Interviewer: The target is the pyrroloquinoline quinone biosynthesis peptide chaperone PqqD from Rubrobacter: MDVQVLSTSRPRLARQARTQWDPVREKRVLLSPEGVLILNETGARIIELCDGERTVGEIVERLRERYERVVEEEVCDFIARLAARRLVEVKDG

The starting antibody Fv, numbered sequentially along each chain, is: VH: QVQLQQSGTELVMPGASVKMSCKASGYNFNLAEIHWVKQRPGQGLEWIGSIWFGFGYASHNEKFKGKATLTVDESSSTAYMQLSSLTSEDSAVYFCSRVFNSPESPNYWGQGTSVTVSS VL: DIVLTQSPAILSVSPGERVSFSCRASQNRLKSRHWYQQRTNESPRLIIKYADQNNSGIPSRFSGSGSGTDFTLSINSVESEDIADYYCQQASNDPLTFGGGTKLELK

Designer: All structures and outcomes here are computed predictions, not measurements.

Interviewer: What does the replacement heavy S102H do in CDR-H3?

Designer: The starting design, our reference, has no reliable placement, so the serine's contacts are unknown. Predicted binding stays about the same. The histidine rests against target E73 without evident benefit, and serine stays.

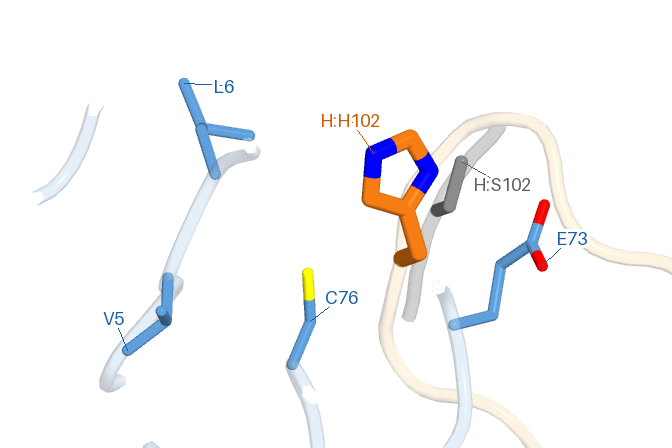
Heavy S102H near target E73 and C76, with the old side chain gray, the new one orange and target residues blue. In every panel, a dashed line is a polar contact in that particular model; the text goes by what most predictions agree on, which may be fewer bonds.

Interviewer: And light K31H, in CDR-L1?

Designer: The lysine's partners are equally uncertain. The modelled interaction is essentially unchanged, and the antibody still has no settled position. We keep lysine.

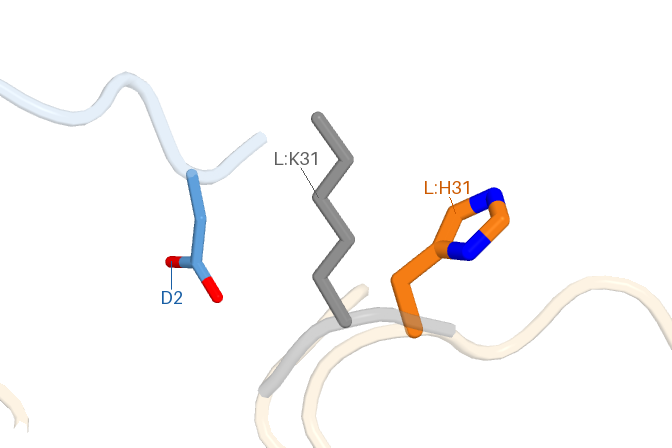
Light K31H beside target D2.

Interviewer: What about light S92L?

Designer: This CDR-L3 serine has no assignable contacts either. Leucine comes out behind in the prediction, and without a trustworthy structure I cannot say why.

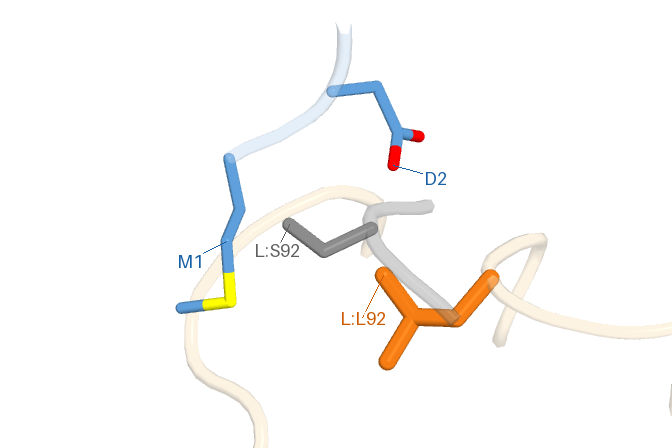
Light S92L with target M1 and D2.

Interviewer: How does heavy W52D fare?

Designer: What this CDR-H2 tryptophan touches is unknown. Aspartate is predicted to improve binding greatly. A defined complex appears, with a salt bridge from heavy D52 to target R81. Pairing with that positive charge probably anchors the loop, though shedding bulk may also help. This becomes the reference.

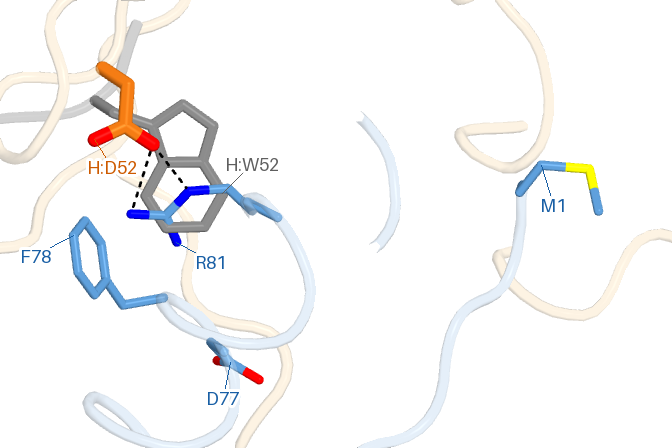
Heavy W52D with target D77, F78 and R81.

Interviewer: The next round combines heavy E33T, F55I and G56N. What happens?

Designer: In CDR-H1, E33 lies against target R81. In CDR-H2, F55 contacts target L37, F78, R81, L82, R85 and L87, while G56 shares a backbone hydrogen bond with target I38. The modelled interaction gets stronger, and all three replacements enter the reference.

Heavy T33 keeps the R81 contact and adds a hydrogen bond. Heavy I55 sits on the hydrophobic target patch of L37, L39 and F78, while heavy N56 only grazes I38. Heavy L31 also gains contact with target E74. The fit around the arginine and the patch may be better, but no single replacement can take the credit.

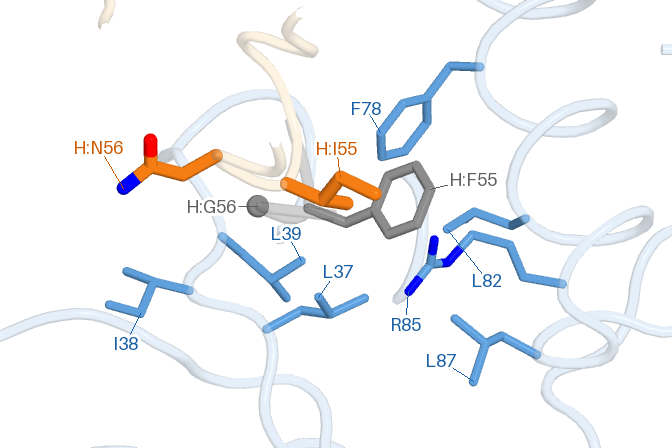
Heavy F55I and G56N with target L37, I38, L39 and F78.

Interviewer: What does heavy A32G change?

Designer: This CDR-H1 alanine only brushes target R81. Glycine is predicted to weaken binding. It brushes R81 too, but heavy F100 loses contact with target D77, and light K31 loses its backbone hydrogen bond to target D2. Glycine's flexibility may unsettle the surrounding loops.

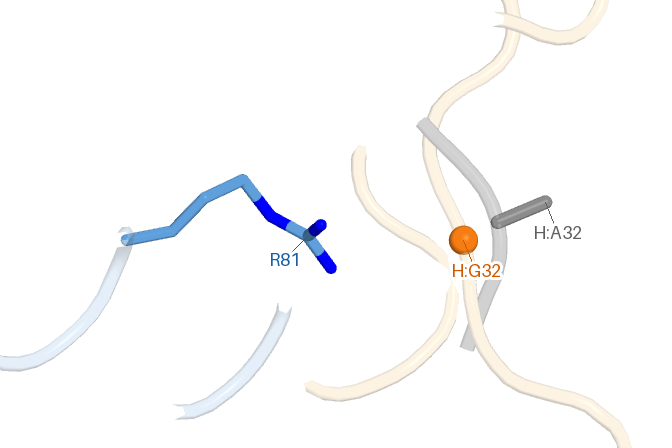
Heavy A32G beside target R81.

Interviewer: And heavy N30S, F100A and N101Y together?

Designer: In CDR-H1, the N30 backbone hydrogen-bonds to target N40. In CDR-H3, F100 lies against target E74 and D77, while N101 bonds to the target V3 backbone and holds D77 through packing and its own backbone. The combination is predicted to bind more weakly.

Heavy S30 keeps its bond and adds one to target T42, and heavy S105 bonds to D77. However, heavy A100 touches only D77, Y101 finds no lasting partner, and F29 leaves target T42, Y67 and V70. Heavy E104 also approaches the similarly charged target E73. These costs probably outweigh the new bonds.

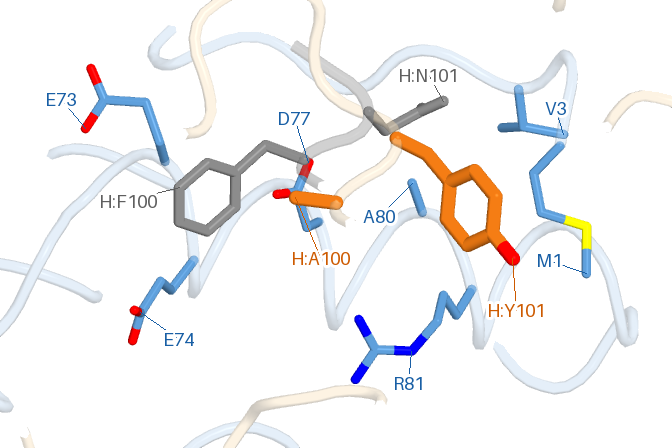
Heavy N101Y and F100A with target V3, E74 and D77.

Interviewer: What about light S32P?

Designer: This CDR-L1 serine grips the target's N-terminus, hydrogen-bonding to the M1 backbone and, through both side chain and backbone, to D2. The modelled interaction gets much weaker. Proline makes no stable contact, light K31 loses its bond to D2, and heavy T33 and F100 lose some packing. The likely reason is that proline has neither the hydroxyl nor a backbone NH to donate.

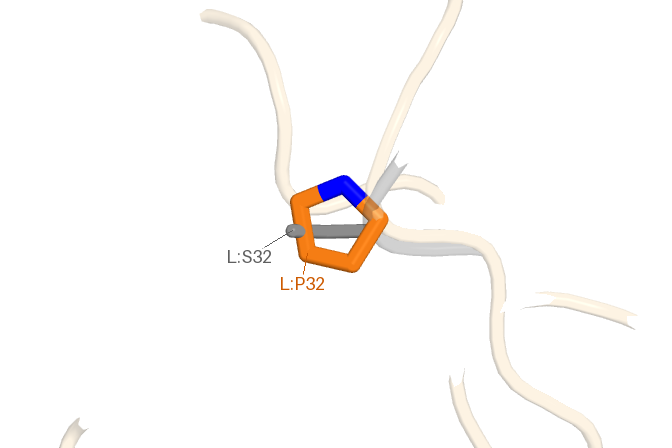
Light S32P, with the old binder laid onto the new pose and no target residue close enough to draw.

Interviewer: How does heavy L31N turn out?

Designer: The CDR-H1 leucine nestles among target T42, I46, E74, V75 and F78, with its backbone bonded to R81. Asparagine comes out far behind in the prediction. It keeps most of those contacts and adds a hydrogen bond to T42, but loses E74 and V75. A polar amide seems a poor substitute in this largely hydrophobic pocket between helices.

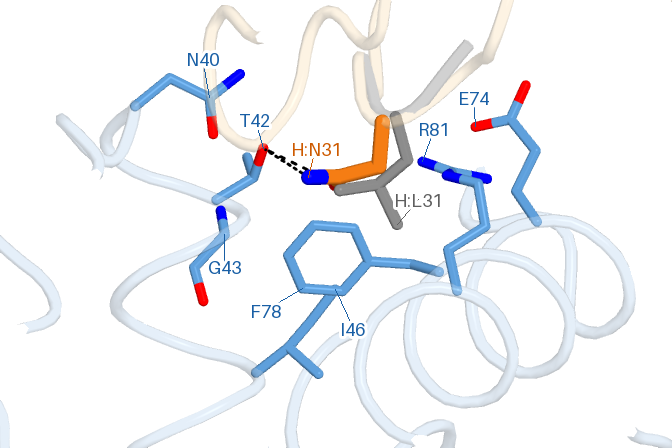
Heavy L31N among target T42, I46, E74 and F78.

Interviewer: And light S92H?

Designer: In the current reference, the serine hydrogen-bonds to target D2. Histidine is predicted to impair binding severely. It has no steady partner, light K31 lets go of D2, and heavy T33 loses its packing against target R81. The ring may be too large to sit where the hydroxyl does.

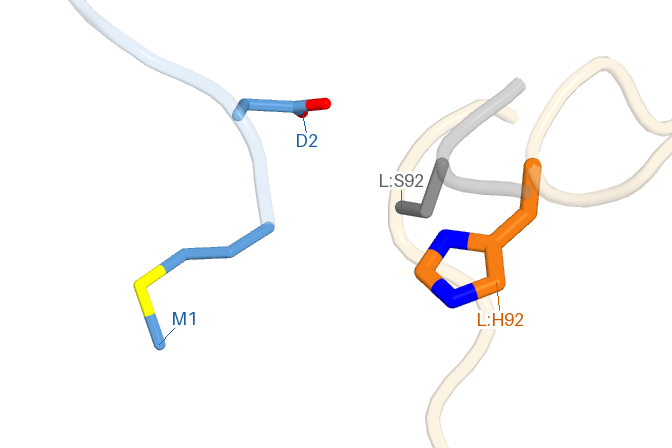
Light S92H with target M1 and D2.

Interviewer: What comes of heavy A32E and D52W with light S92I?

Designer: Heavy A32 skims target R81, heavy D52 forms the salt bridge to it, and light S92 bonds to target D2. This design is predicted to bind far more weakly, and it cannot be placed reliably. Removing the salt bridge is a plausible cause, given the W52D round, but the other replacements may contribute.

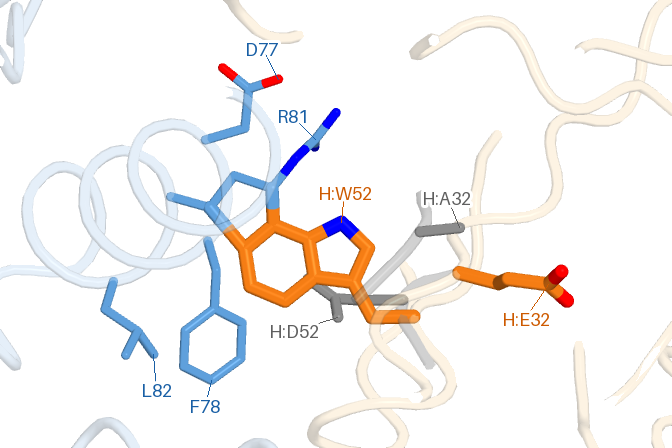
Heavy D52W and A32E with target D77, F78 and R81.

Interviewer: And heavy G54R, I55Y and N56W, all in CDR-H2?

Designer: G54 pairs backbone to backbone with target N40, I55 covers target L37, L39 and F78, and N56 lightly touches target I38. The modelled interaction becomes far weaker, again with no dependable placement. Three larger side chains may crowd a loop that runs close to the target's strand, though no contacts confirm this.

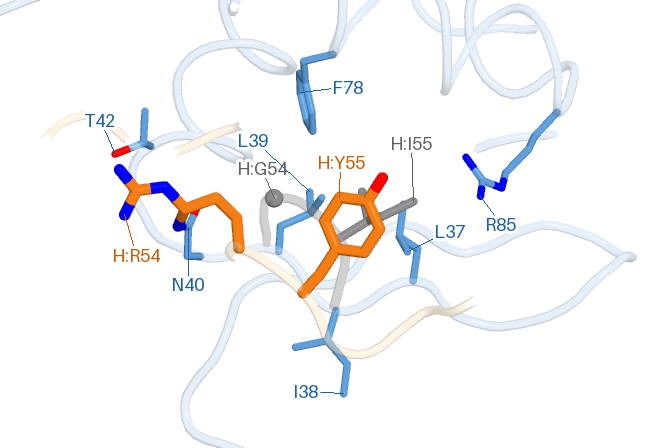
Heavy I55Y and G54R with target L37, L39, N40 and F78.

Interviewer: How about heavy L31V, Y57W and N101E?

Designer: L31 fills its pocket, Y57 in CDR-H2 leans on target L37 and R85, and N101 bonds to target V3 and D77. Together the replacements are predicted to weaken binding greatly.

Heavy W57 additionally reaches target R81, L82 and L87, and heavy N56 engages target L37 and I38. But heavy V31 loses target V75 and the bond to R81, and heavy F53 loses its backbone bond to target N40. Heavy E101 touches target M1 and retains D77, but gives up V3. An underfilled pocket and neighbouring negative charges may both contribute.

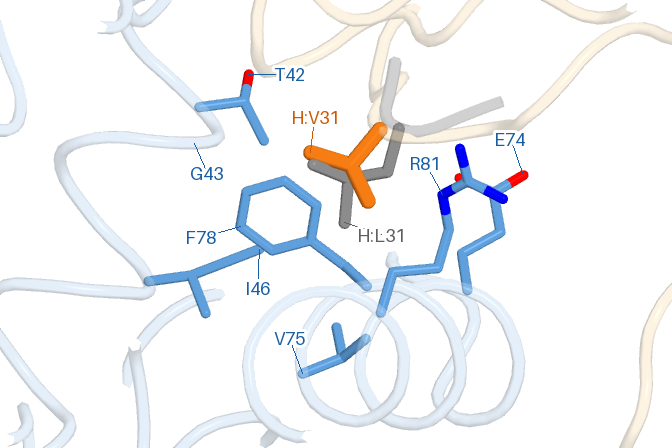
Heavy L31V among target T42, I46, V75 and F78.

Interviewer: What does heavy F100Y do?

Designer: The phenylalanine rests on target E74 and D77. Tyrosine comes out behind in the prediction. It keeps both contacts and adds a hydrogen bond to target E74, so the contacts do not explain the result.

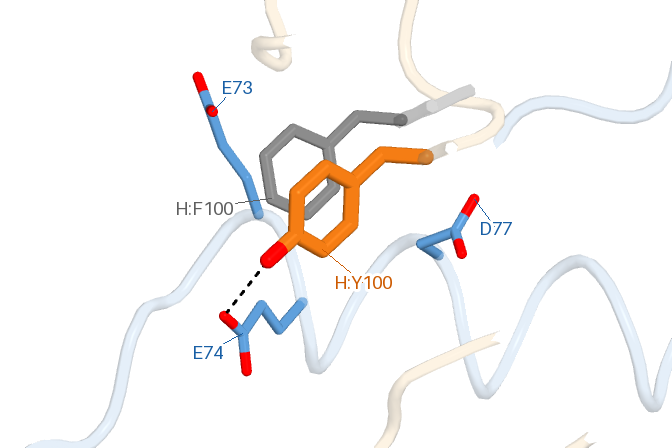
Heavy F100Y with target E73, E74 and D77.

Interviewer: And light S32N?

Designer: The serine hydrogen-bonds to target M1 and D2. Asparagine is predicted to impair binding. Although polar, it holds neither residue. Light K31 also loses its bond to D2, while heavy L31 and T33 lose packing on target E74 and R81, respectively. Taken with proline, this suggests the site suits serine's short hydroxyl specifically.

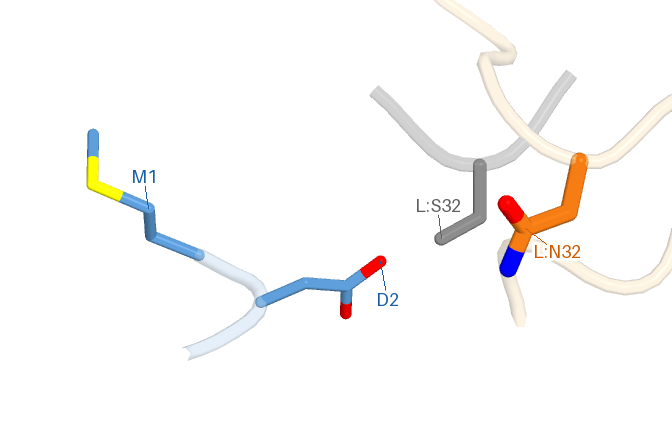
Light S32N with target M1 and D2.

Interviewer: What happens with heavy N28T plus light K31N and S92N?

Designer: Heavy N28, in CDR-H1, just reaches target E68, while light K31 and S92 both hold target D2. The modelled interaction gets much weaker. Heavy T28 gains a hydrogen bond to target E74, but light N31 scarcely meets D2 and light N92 has no stable contact. Light S32 and A91 also lose bonds to the target's N-terminus. Losing that network probably outweighs the gain.

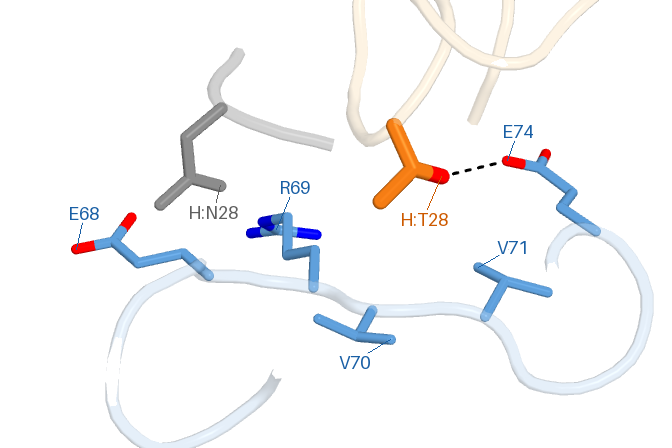
Heavy N28T near target E68 and E74, with the old binder laid onto the new pose.

Interviewer: Which design is best overall?

Designer: The one carrying heavy E33T, W52D, F55I and G56N. It is predicted to bind far more tightly than the start, with moderate confidence in its interface. Its sequence is: VH: QVQLQQSGTELVMPGASVKMSCKASGYNFNLATIHWVKQRPGQGLEWIGSIDFGINYASHNEKFKGKATLTVDESSSTAYMQLSSLTSEDSAVYFCSRVFNSPESPNYWGQGTSVTVSS VL: DIVLTQSPAILSVSPGERVSFSCRASQNRLKSRHWYQQRTNESPRLIIKYADQNNSGIPSRFSGSGSGTDFTLSINSVESEDIADYYCQQASNDPLTFGGGTKLELK

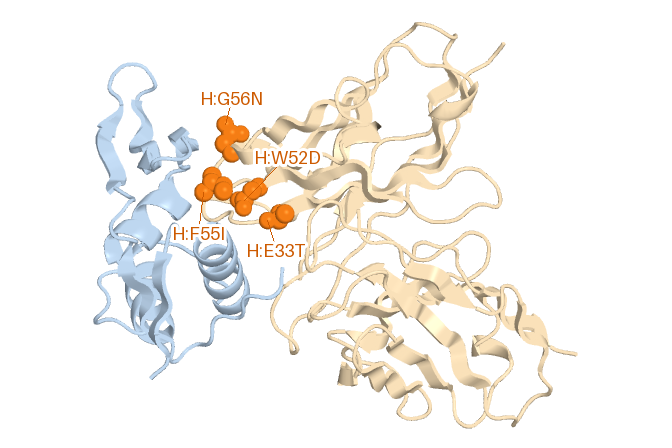
The whole final complex, with the target pale blue, the binder pale orange and side chains that differ from the start as orange spheres.

Interviewer: So what does this target want from a binder?

Designer: The predictions favor aspartate at heavy 52 to pair with target R81, and leucine at heavy 31 to fill the pocket around target I46, V75 and F78. They also favor small serines at light 32 and 92, which hold target M1 and D2 alongside light K31 and A91. Alanine is preferred to glycine at heavy 32, and phenylalanine to tyrosine at heavy 100.

Only combined replacements support a hydrogen-bonding threonine at heavy 33, glycine at heavy 54, hydrophobic isoleucine at heavy 55 and neutral asparagine at heavy 101, so those preferences are less certain.

The predictions argue against tryptophan at heavy 52, a polar or shorter residue at heavy 31, collective bulk at heavy 54 to 56, and larger substitutes for those two light serines. They favor preserving the pocket and the N-terminal network over adding a hydrogen bond at their expense.